# Shaping a minibinder against a Lachnospiraceae hydrolase

A phenylalanine sits between an aspartate and a lysine on the surface of an alpha/beta hydrolase from a Lachnospiraceae bacterium. It belongs to a site made mostly of helices, where oily and charged side chains lie close together. The starting binder was a 64-residue design with two helices joined by a loop.

The target sequence, possibly one domain of the protein: MEETKEKYAVFFPGIGYHKDKPLLYYSSRLLQTYGYQNHFIQYHDLPQKVKGDEEMMKKAFQIAFTQAVEQLEAVDFNRFKEIIFVGKSIGTVVAAKYVEDFKIRARQIWYTPVERTFSFAGVDADKNIISFLGDADNWSDVERDKQMAEEKGIRQYMYPDSNHSLETDDVIKNIEIIRDVMDKTKGFIK

The starting binder: MSEEDFDEALEFIELFKAMLKELIEDNGKDPKIVRRAKRAYLYAFKLEFILFDLVEEFKKEKKK

Co-folded model of the target and the binder:
Amino acid sequence: MEETKEKYAVFFPGIGYHKDKPLLYYSSRLLQTYGYQNHFIQYHDLPQKVKGDEEMMKKAFQIAFTQAVEQLEAVDFNRFKEIIFVGKSIGTVVAAKYVEDFKIRARQIWYTPVERTFSFAGVDADKNIISFLGDADNWSDVERDKQMAEEKGIRQYMYPDSNHSLETDDVIKNIEIIRDVMDKTKGFIK
Amino acid sequence: MSEEDFDEALEFIELFKAMLKELIEDNGKDPKIVRRAKRAYLYAFKLEFILFDLVEEFKKEKKK
Repeated sequence: MEETKEKYAVFFPGIGYHKDKPLLYYSSRLLQTYGYQNHFIQYHDLPQKVKGDEEMMKKAFQIAFTQAVEQLEAVDFNRFKEIIFVGKSIGTVVAAKYVEDFKIRARQIWYTPVERTFSFAGVDADKNIISFLGDADNWSDVERDKQMAEEKGIRQYMYPDSNHSLETDDVIKNIEIIRDVMDKTKGFIK
Repeated sequence: MSEEDFDEALEFIELFKAMLKELIEDNGKDPKIVRRAKRAYLYAFKLEFILFDLVEEFKKEKKK
């Protein structure tokens, strides 16, 4: 049994989707039960209303990536036997770019990725990435995201009638969706 | 300064970032080198932003 500080996870939130929201809250608790030391990136002064505004989304990404690099500068990823990066929305772009730019040996969990996230999927994406997307998510072109996942062999789970939070207008159904998402996340972590 | 000069400057920044990524890859087991190279990469990334903003301001001043 490895007791140790040998498993490390980094969480990259979305804009307005922070560690208290269901996808990040439950996945962080799952990672803790598998022995991961969790590190949450905290963004400061991000533009908040960026949906549909390409220039503001570009600025938000640039700020978020800058802050993630600053906050992870002192982390020596070579110390860890297992590394998982968990991203939400724009946070999936930040996480994927970080892995690609700095050659981090990490698996990735993508909660509601956007089109640009896929441009940073590296080699072995079929083994190292799991993705979750709602078919009513209006932050990206869902059909194109589905196609890119298929082309790269990325295991992507689609949820009917679900928006950019993987939610519908039925609260009980949302609980069922979260259960399924976490069950699949658990299988990927193992 | 022309738009081609700005494009050339952006290309130099991109080459510099690529060299820093190679430095990280080649020296990945030395955390002191990796940390400093990541910092340099971050400043190059920020410089790209500043240069893009400068180009836009320069274009606006020419139209006055």

All structures and binding changes here were predicted by computer, and none was measured. Each trial edited the best design so far, beginning with one that the model could not place on the target with confidence.

Trial 1. D5L replaced an acid in the binder's first helix with leucine, and F45Y added a hydroxyl to a ring in the second. Neither old residue had reliable contacts. With these edits in place, the target was predicted to be engaged about as well as before. The placement remained uncertain, and the edits were dropped.

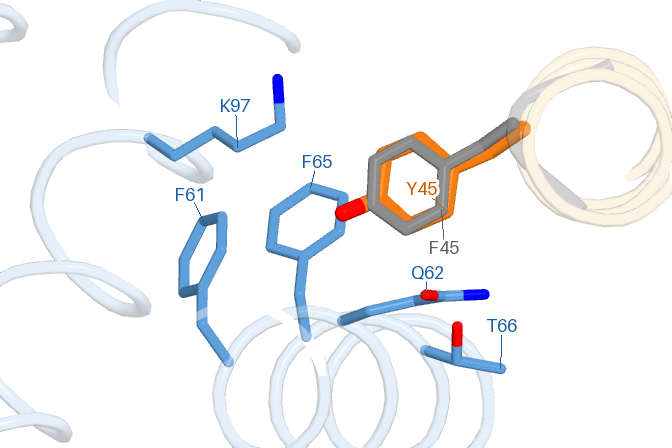
F45Y near target Phe65, Thr66 and Lys97, with the old side chain gray, the new one orange and target residues blue. Throughout, dashed lines are the polar contacts of just the one model drawn; the text counts only contacts that most of the models share.

Trial 2. K29E reversed a charge in the binder's loop, while K46Y put an aromatic ring on the second helix. Neither lysine had a known partner. The pair hurt predicted binding and was discarded, leaving no trustworthy structure to explain why.

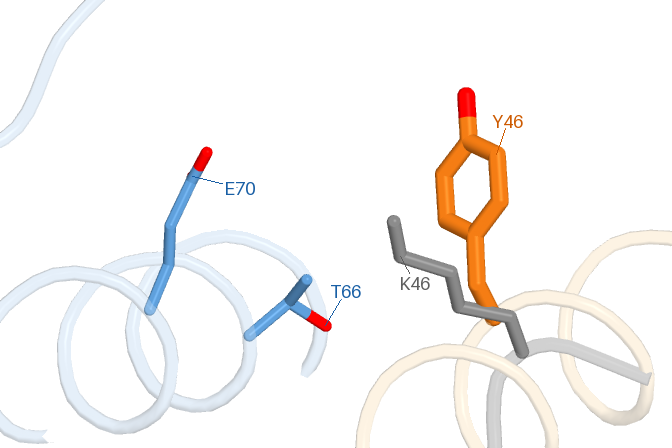
K46Y beside target Thr66 and Glu70.

Trial 3. K21Y and K46M removed a positive charge from each binder helix, at positions whose contacts were still unknown. Modelled binding deteriorated, and both lysines stayed. Positive charge may matter at a site with several acids, but this variant also lacked a dependable placement.

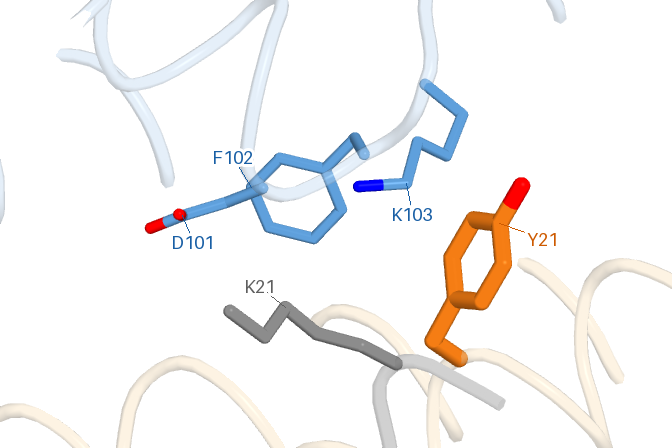
K21Y beside target Asp101, Phe102 and Lys103.

Trial 4. K38W and F45Y put larger aromatic side chains on the binder's second helix, where no contacts were yet established. They produced looser predicted binding and were rejected. The model still could not settle the complex. Since F45Y had been part of a neutral pair in trial 1, the bulky tryptophan was the likelier cause.

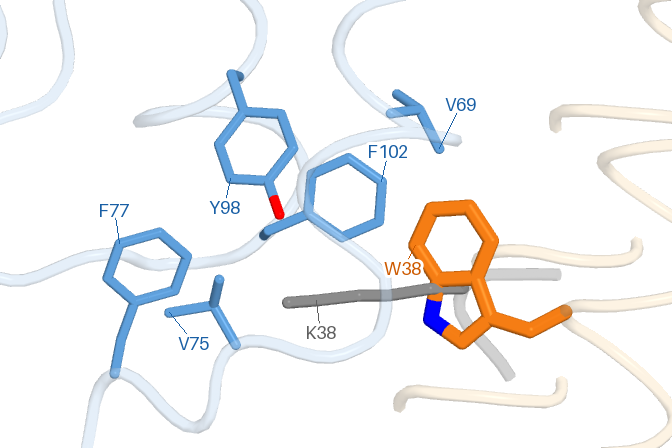
K38W near target Val69, Tyr98 and Phe102.

Trial 5. R35K kept a positive charge on the second helix, and L42A trimmed a leucine to a methyl group. Neither old residue had a defined partner. With both in place, the target was engaged better in the prediction, and they were kept. The binder now had a credible position, with Lys35 against target Glu73 and Ala74, and Ala42 against target Val69. The smaller alanine may have let the helix lie closer, though the edits were never separated.

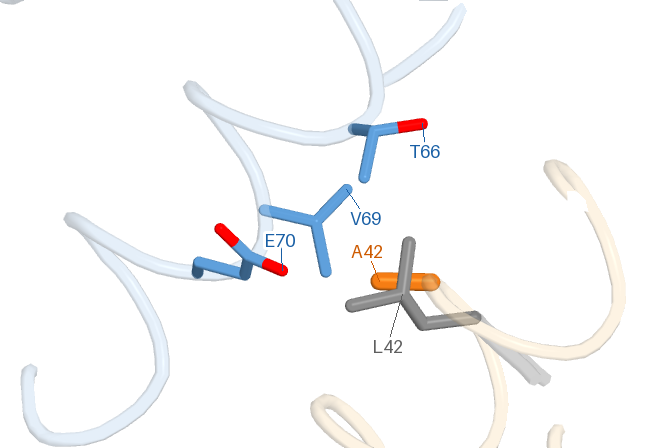
L42A beside target Thr66, Val69 and Glu70.

Trial 6. Y43S shrank a binder tyrosine that grazed target Glu70, and E56K reversed the charge of a residue with no lasting contact. The pair helped predicted binding and was carried forward. Ser43 had no regular partner, while Lys56 just reached target Glu55. Placing a base near that acid could have been favorable, but so light a contact explains little.

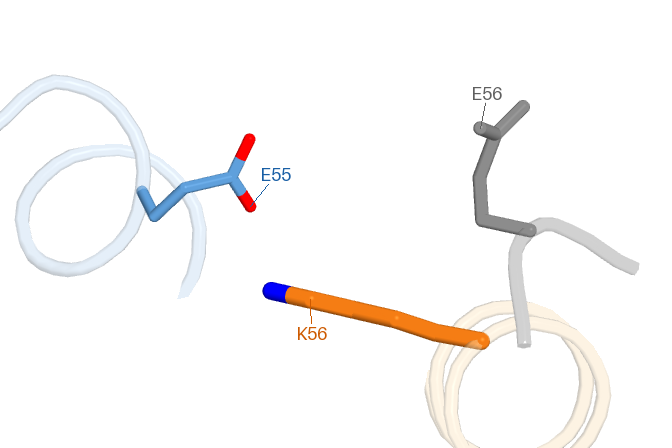
E56K near target Glu55.

Trial 7. G28D changed a loop glycine that brushed target Asp76 and Asn78. F45M replaced a ring resting on target Gln62, Phe65 and Lys97. Computed binding deteriorated, so neither was retained. Asp28 made no lasting contact, and Met45 lay against Phe65 and Thr66. Binder Tyr41 lost its hold on Phe65 and its hydrogen bond to Asp101, and binder Lys38 left Phe102, although new contacts formed elsewhere. A flexible methionine may have supported this patch less well than a flat ring, or Asp28 may have been repelled by Asp76.

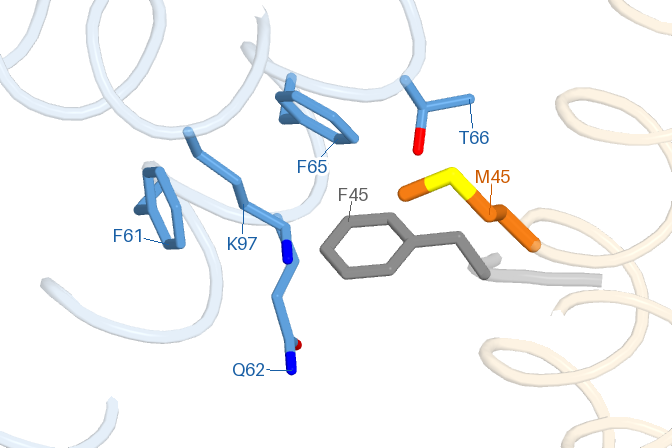
F45M near target Gln62, Phe65, Thr66 and Lys97.

Trial 8. K38Q neutralized a binder lysine that lay against target Glu73 and Phe102 and hydrogen-bonded to Tyr98. F49Y extended a ring resting on target Lys58 and Gln62. Together they produced far looser predicted binding and were discarded. The model could no longer place the binder reliably. Lysine offers both an oily stem and a charged tip, so the shorter, neutral glutamine may have been a poor substitute.

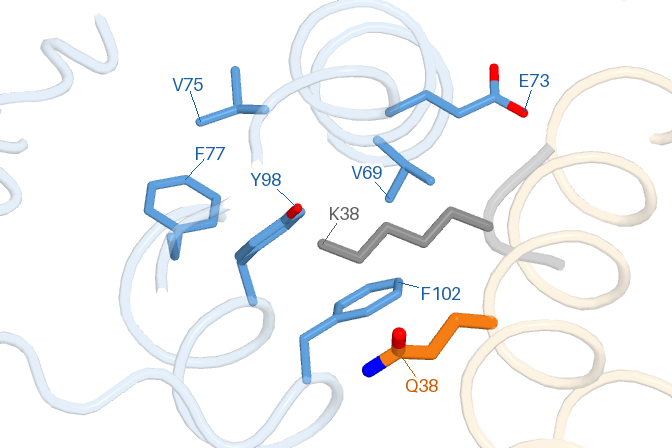
K38Q near target Glu73, Tyr98 and Phe102.

Trial 9. F45H altered the binder ring lying on target Gln62, Phe65 and Lys97, and K46N shortened its neighbor, which skimmed Gln62 and Thr66. With these edits, the target was predicted to be engaged far less well, and they were dropped. No convincing arrangement remained. Histidine is smaller and more polar than phenylalanine and may have suited Phe65 poorly, but the lost lysine could also have mattered.

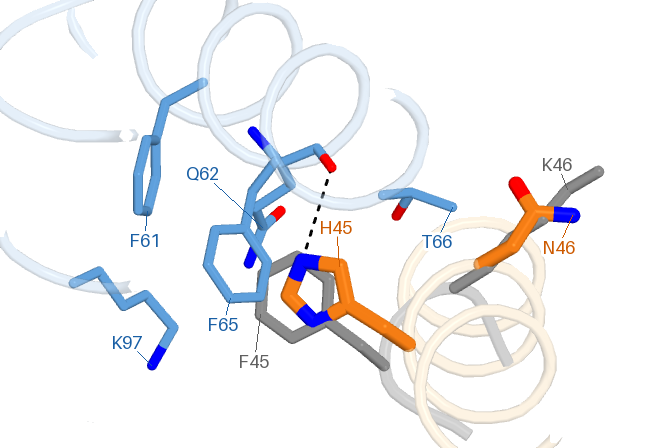
F45H and K46N near target Gln62, Phe65 and Thr66.

Trial 10. R39Q removed a binder arginine that formed a salt bridge with target Glu73, and F49E put an acid in place of the ring on target Lys58 and Gln62. The combination hurt modelled binding and was rejected. The binder's position became uncertain again. Giving up either the charge pair or the nonpolar surface could account for that.

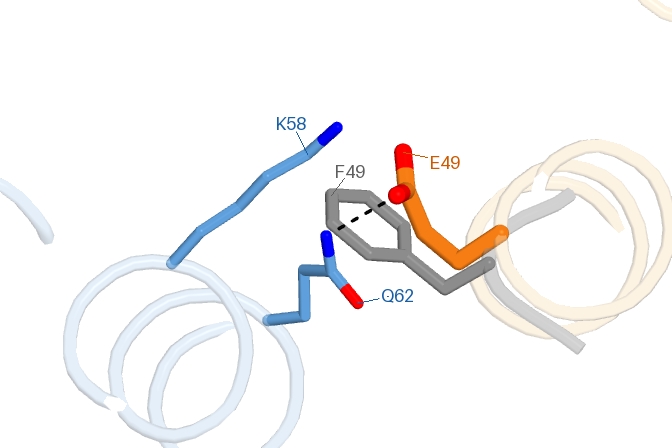
F49E beside target Lys58 and Gln62.

Trial 11. F49Y again changed the ring on target Lys58 and Gln62, this time with F52Q, which replaced a phenylalanine that had no consistent contact. Predicted binding improved, and both were adopted. Tyr49 settled against Gln62 and Ile63, while Gln52 lightly touched Lys58 and Gln62. Salt bridges also appeared from binder Lys21 to target Asp101 and from binder Asp53 to target Lys59, suggesting a better overall seating. Tyrosine was evidently tolerated here, which made K38Q the stronger suspect in trial 8.

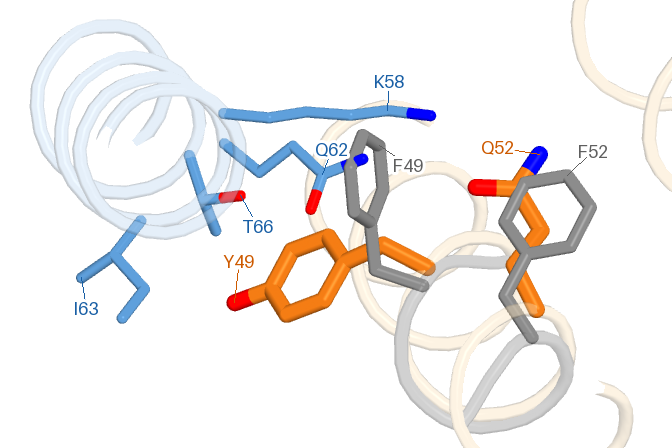
F49Y and F52Q near target Lys58, Gln62 and Ile63.

Trial 12. I24F enlarged a binder residue touching target Phe102, K35Y replaced the lysine on Glu73 and Ala74, and Q52E charged the glutamine near Lys58 and Gln62. The three produced much looser computed binding, and none survived. The complex lost its defined arrangement. The new rings may have crowded existing contacts, and the tyrosine removed a positive charge beside Glu73, but no single edit could be blamed.

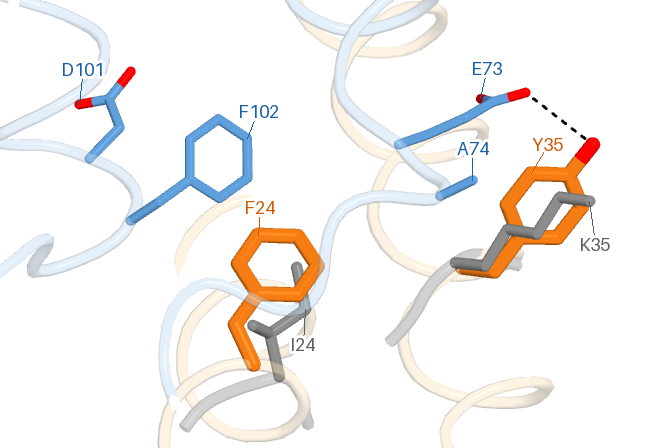
K35Y and I24F near target Glu73, Ala74 and Phe102.

Trial 13. A9G in the first helix and K32E in the second changed binder residues with no persistent target contact. With them in place, the target was predicted to be engaged about equally well. The new residues also stayed out of the interface, which probably explains the result. The best design so far was unchanged.

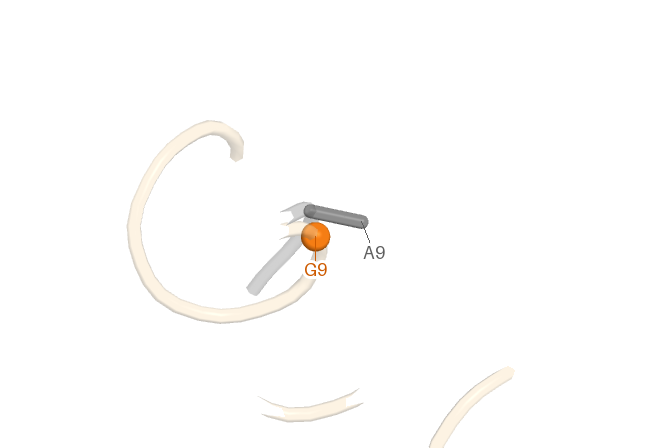
A9G, with no target residue close enough to be drawn.

Trial 14. K21R changed the binder lysine paired with target Asp101, A37L enlarged an alanine with no regular target contact, and Y49I replaced the ring on Gln62 and Ile63. The set helped predicted binding and was kept. Arg21 lay against Asp101 without the salt bridge, Leu37 stayed clear of the target, and Ile49 kept the tyrosine's partners. Binder Pro31, Tyr41 and Ala42 gained packing against target Asp76, Asp101 and Glu70, respectively. Binder Phe45 left Gln62, and Lys56 lost a salt bridge to Glu55. The compact isoleucine may have allowed a snugger fit, though the credit belonged to the set.

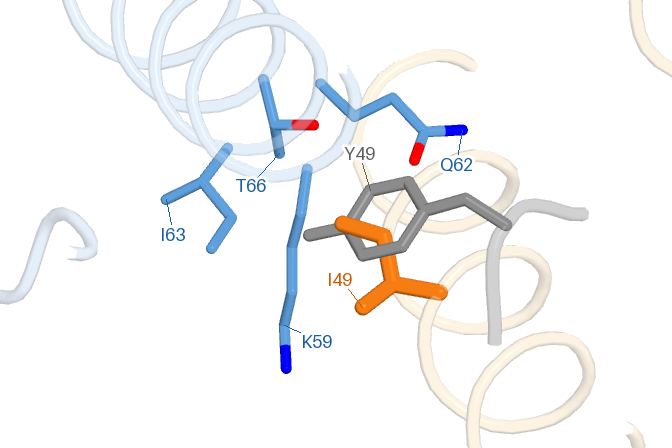
Y49I near target Gln62, Ile63 and Thr66.

Trial 15. E25D shortened a binder acid that formed a salt bridge with target Lys103. G28K added a side chain to the loop glycine whose backbone hydrogen-bonded to target Asn78. Modelled binding held about steady, and the edits were not adopted. Both interactions survived, plausibly because aspartate kept the charge and the backbone bond needed no particular side chain. Binder Lys56 regained its bridge to Glu55 without a clear benefit.

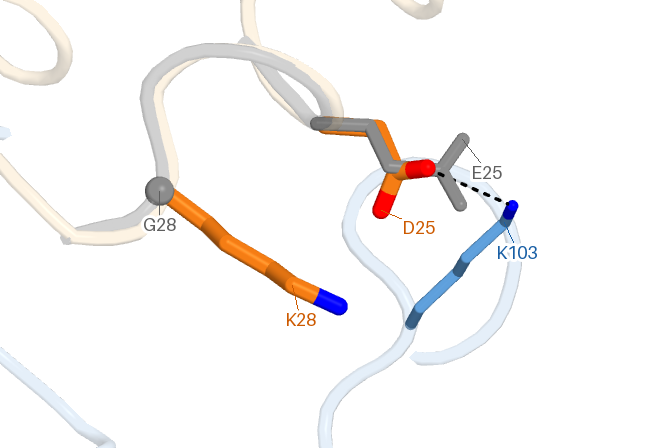
E25D and G28K, with target Lys103.

Trial 16. E3Q neutralized a binder residue away from the interface, and E48L replaced a glutamate hydrogen-bonded to target Gln62. They produced looser predicted binding and were set aside. Neither new residue held a target contact. Binder Tyr41 stopped packing on Asp101, Phe45 traded Thr66 for Gln62, and the Lys56 bridge again appeared. Leucine's side chain cannot hydrogen-bond, which made E48L the more plausible cause.

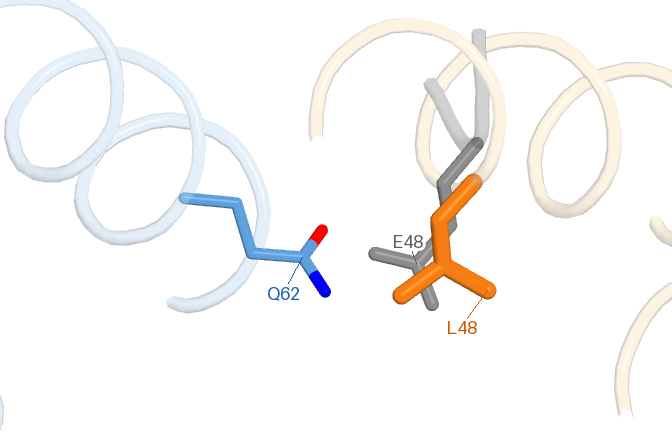
E48L beside target Gln62.

Trial 17. R21N replaced the binder arginine on target Asp101, P31N the proline on Asp76, and D53N the acid paired with Lys59. With all three in place, the target was engaged far less well in the prediction, and they were rejected. No reliable placement remained. Removing two complementary charges and a rigid proline at once may have loosened both ends of the interface.

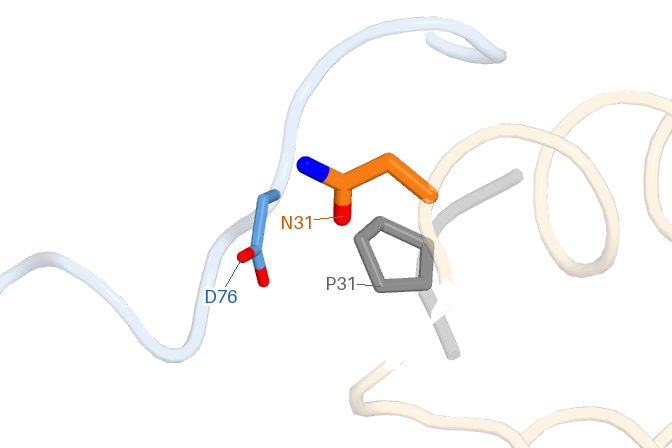
P31N beside target Asp76.

The best design overall came from trial 14 and carried K21R, R35K, A37L, L42A, Y43S, F49I, F52Q and E56K. It was predicted to bind far better than the start, with a confidently modelled interface.

Its sequence: MSEEDFDEALEFIELFKAMLRELIEDNGKDPKIVKRLKRAYASAFKLEIILQDLVKEFKKEKKK

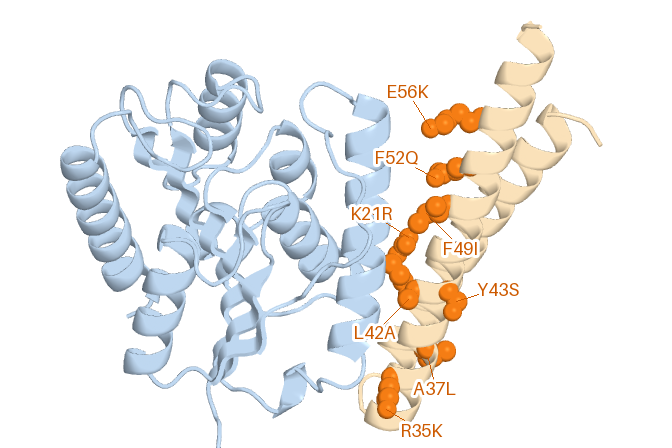
The final complex, with the target pale blue, the binder pale orange and side chains that differ from the start as orange spheres.

The predictions favor a binder whose second helix carries most of the interface. At its center, they favor aromatic Tyr41 and Phe45 against target Phe65, with Tyr41 also hydrogen-bonding to Asp101, and a small Ala42 against Val69. Position 49 suits a hydrophobic side chain beside target Ile63, with isoleucine in the best design. Binder Ile24, Lys38 and Tyr41 gather around the target's Phe102.

Around that core, the modelled target prefers matching polar partners. Binder Lys35, Lys38 and Arg39 meet Glu73, Lys46 pairs with Glu70, and Arg21 rests on Asp101. Acids at binder positions 25 and 53 meet target Lys103 and Lys59, while Glu48 and Gln52 hydrogen-bond to Gln62. Near the binder's loop, Pro31 and the backbone of residue 28 hold target Asp76 and Asn78.

Because edits always came in groups, the warnings are inferences. The predictions argue against stripping the positive charges facing the target's acids, adding bulky rings at 24, 35 or 38, putting methionine or histidine at 45, placing an acid at 28 or 49, and giving up the hydrogen bond at 48.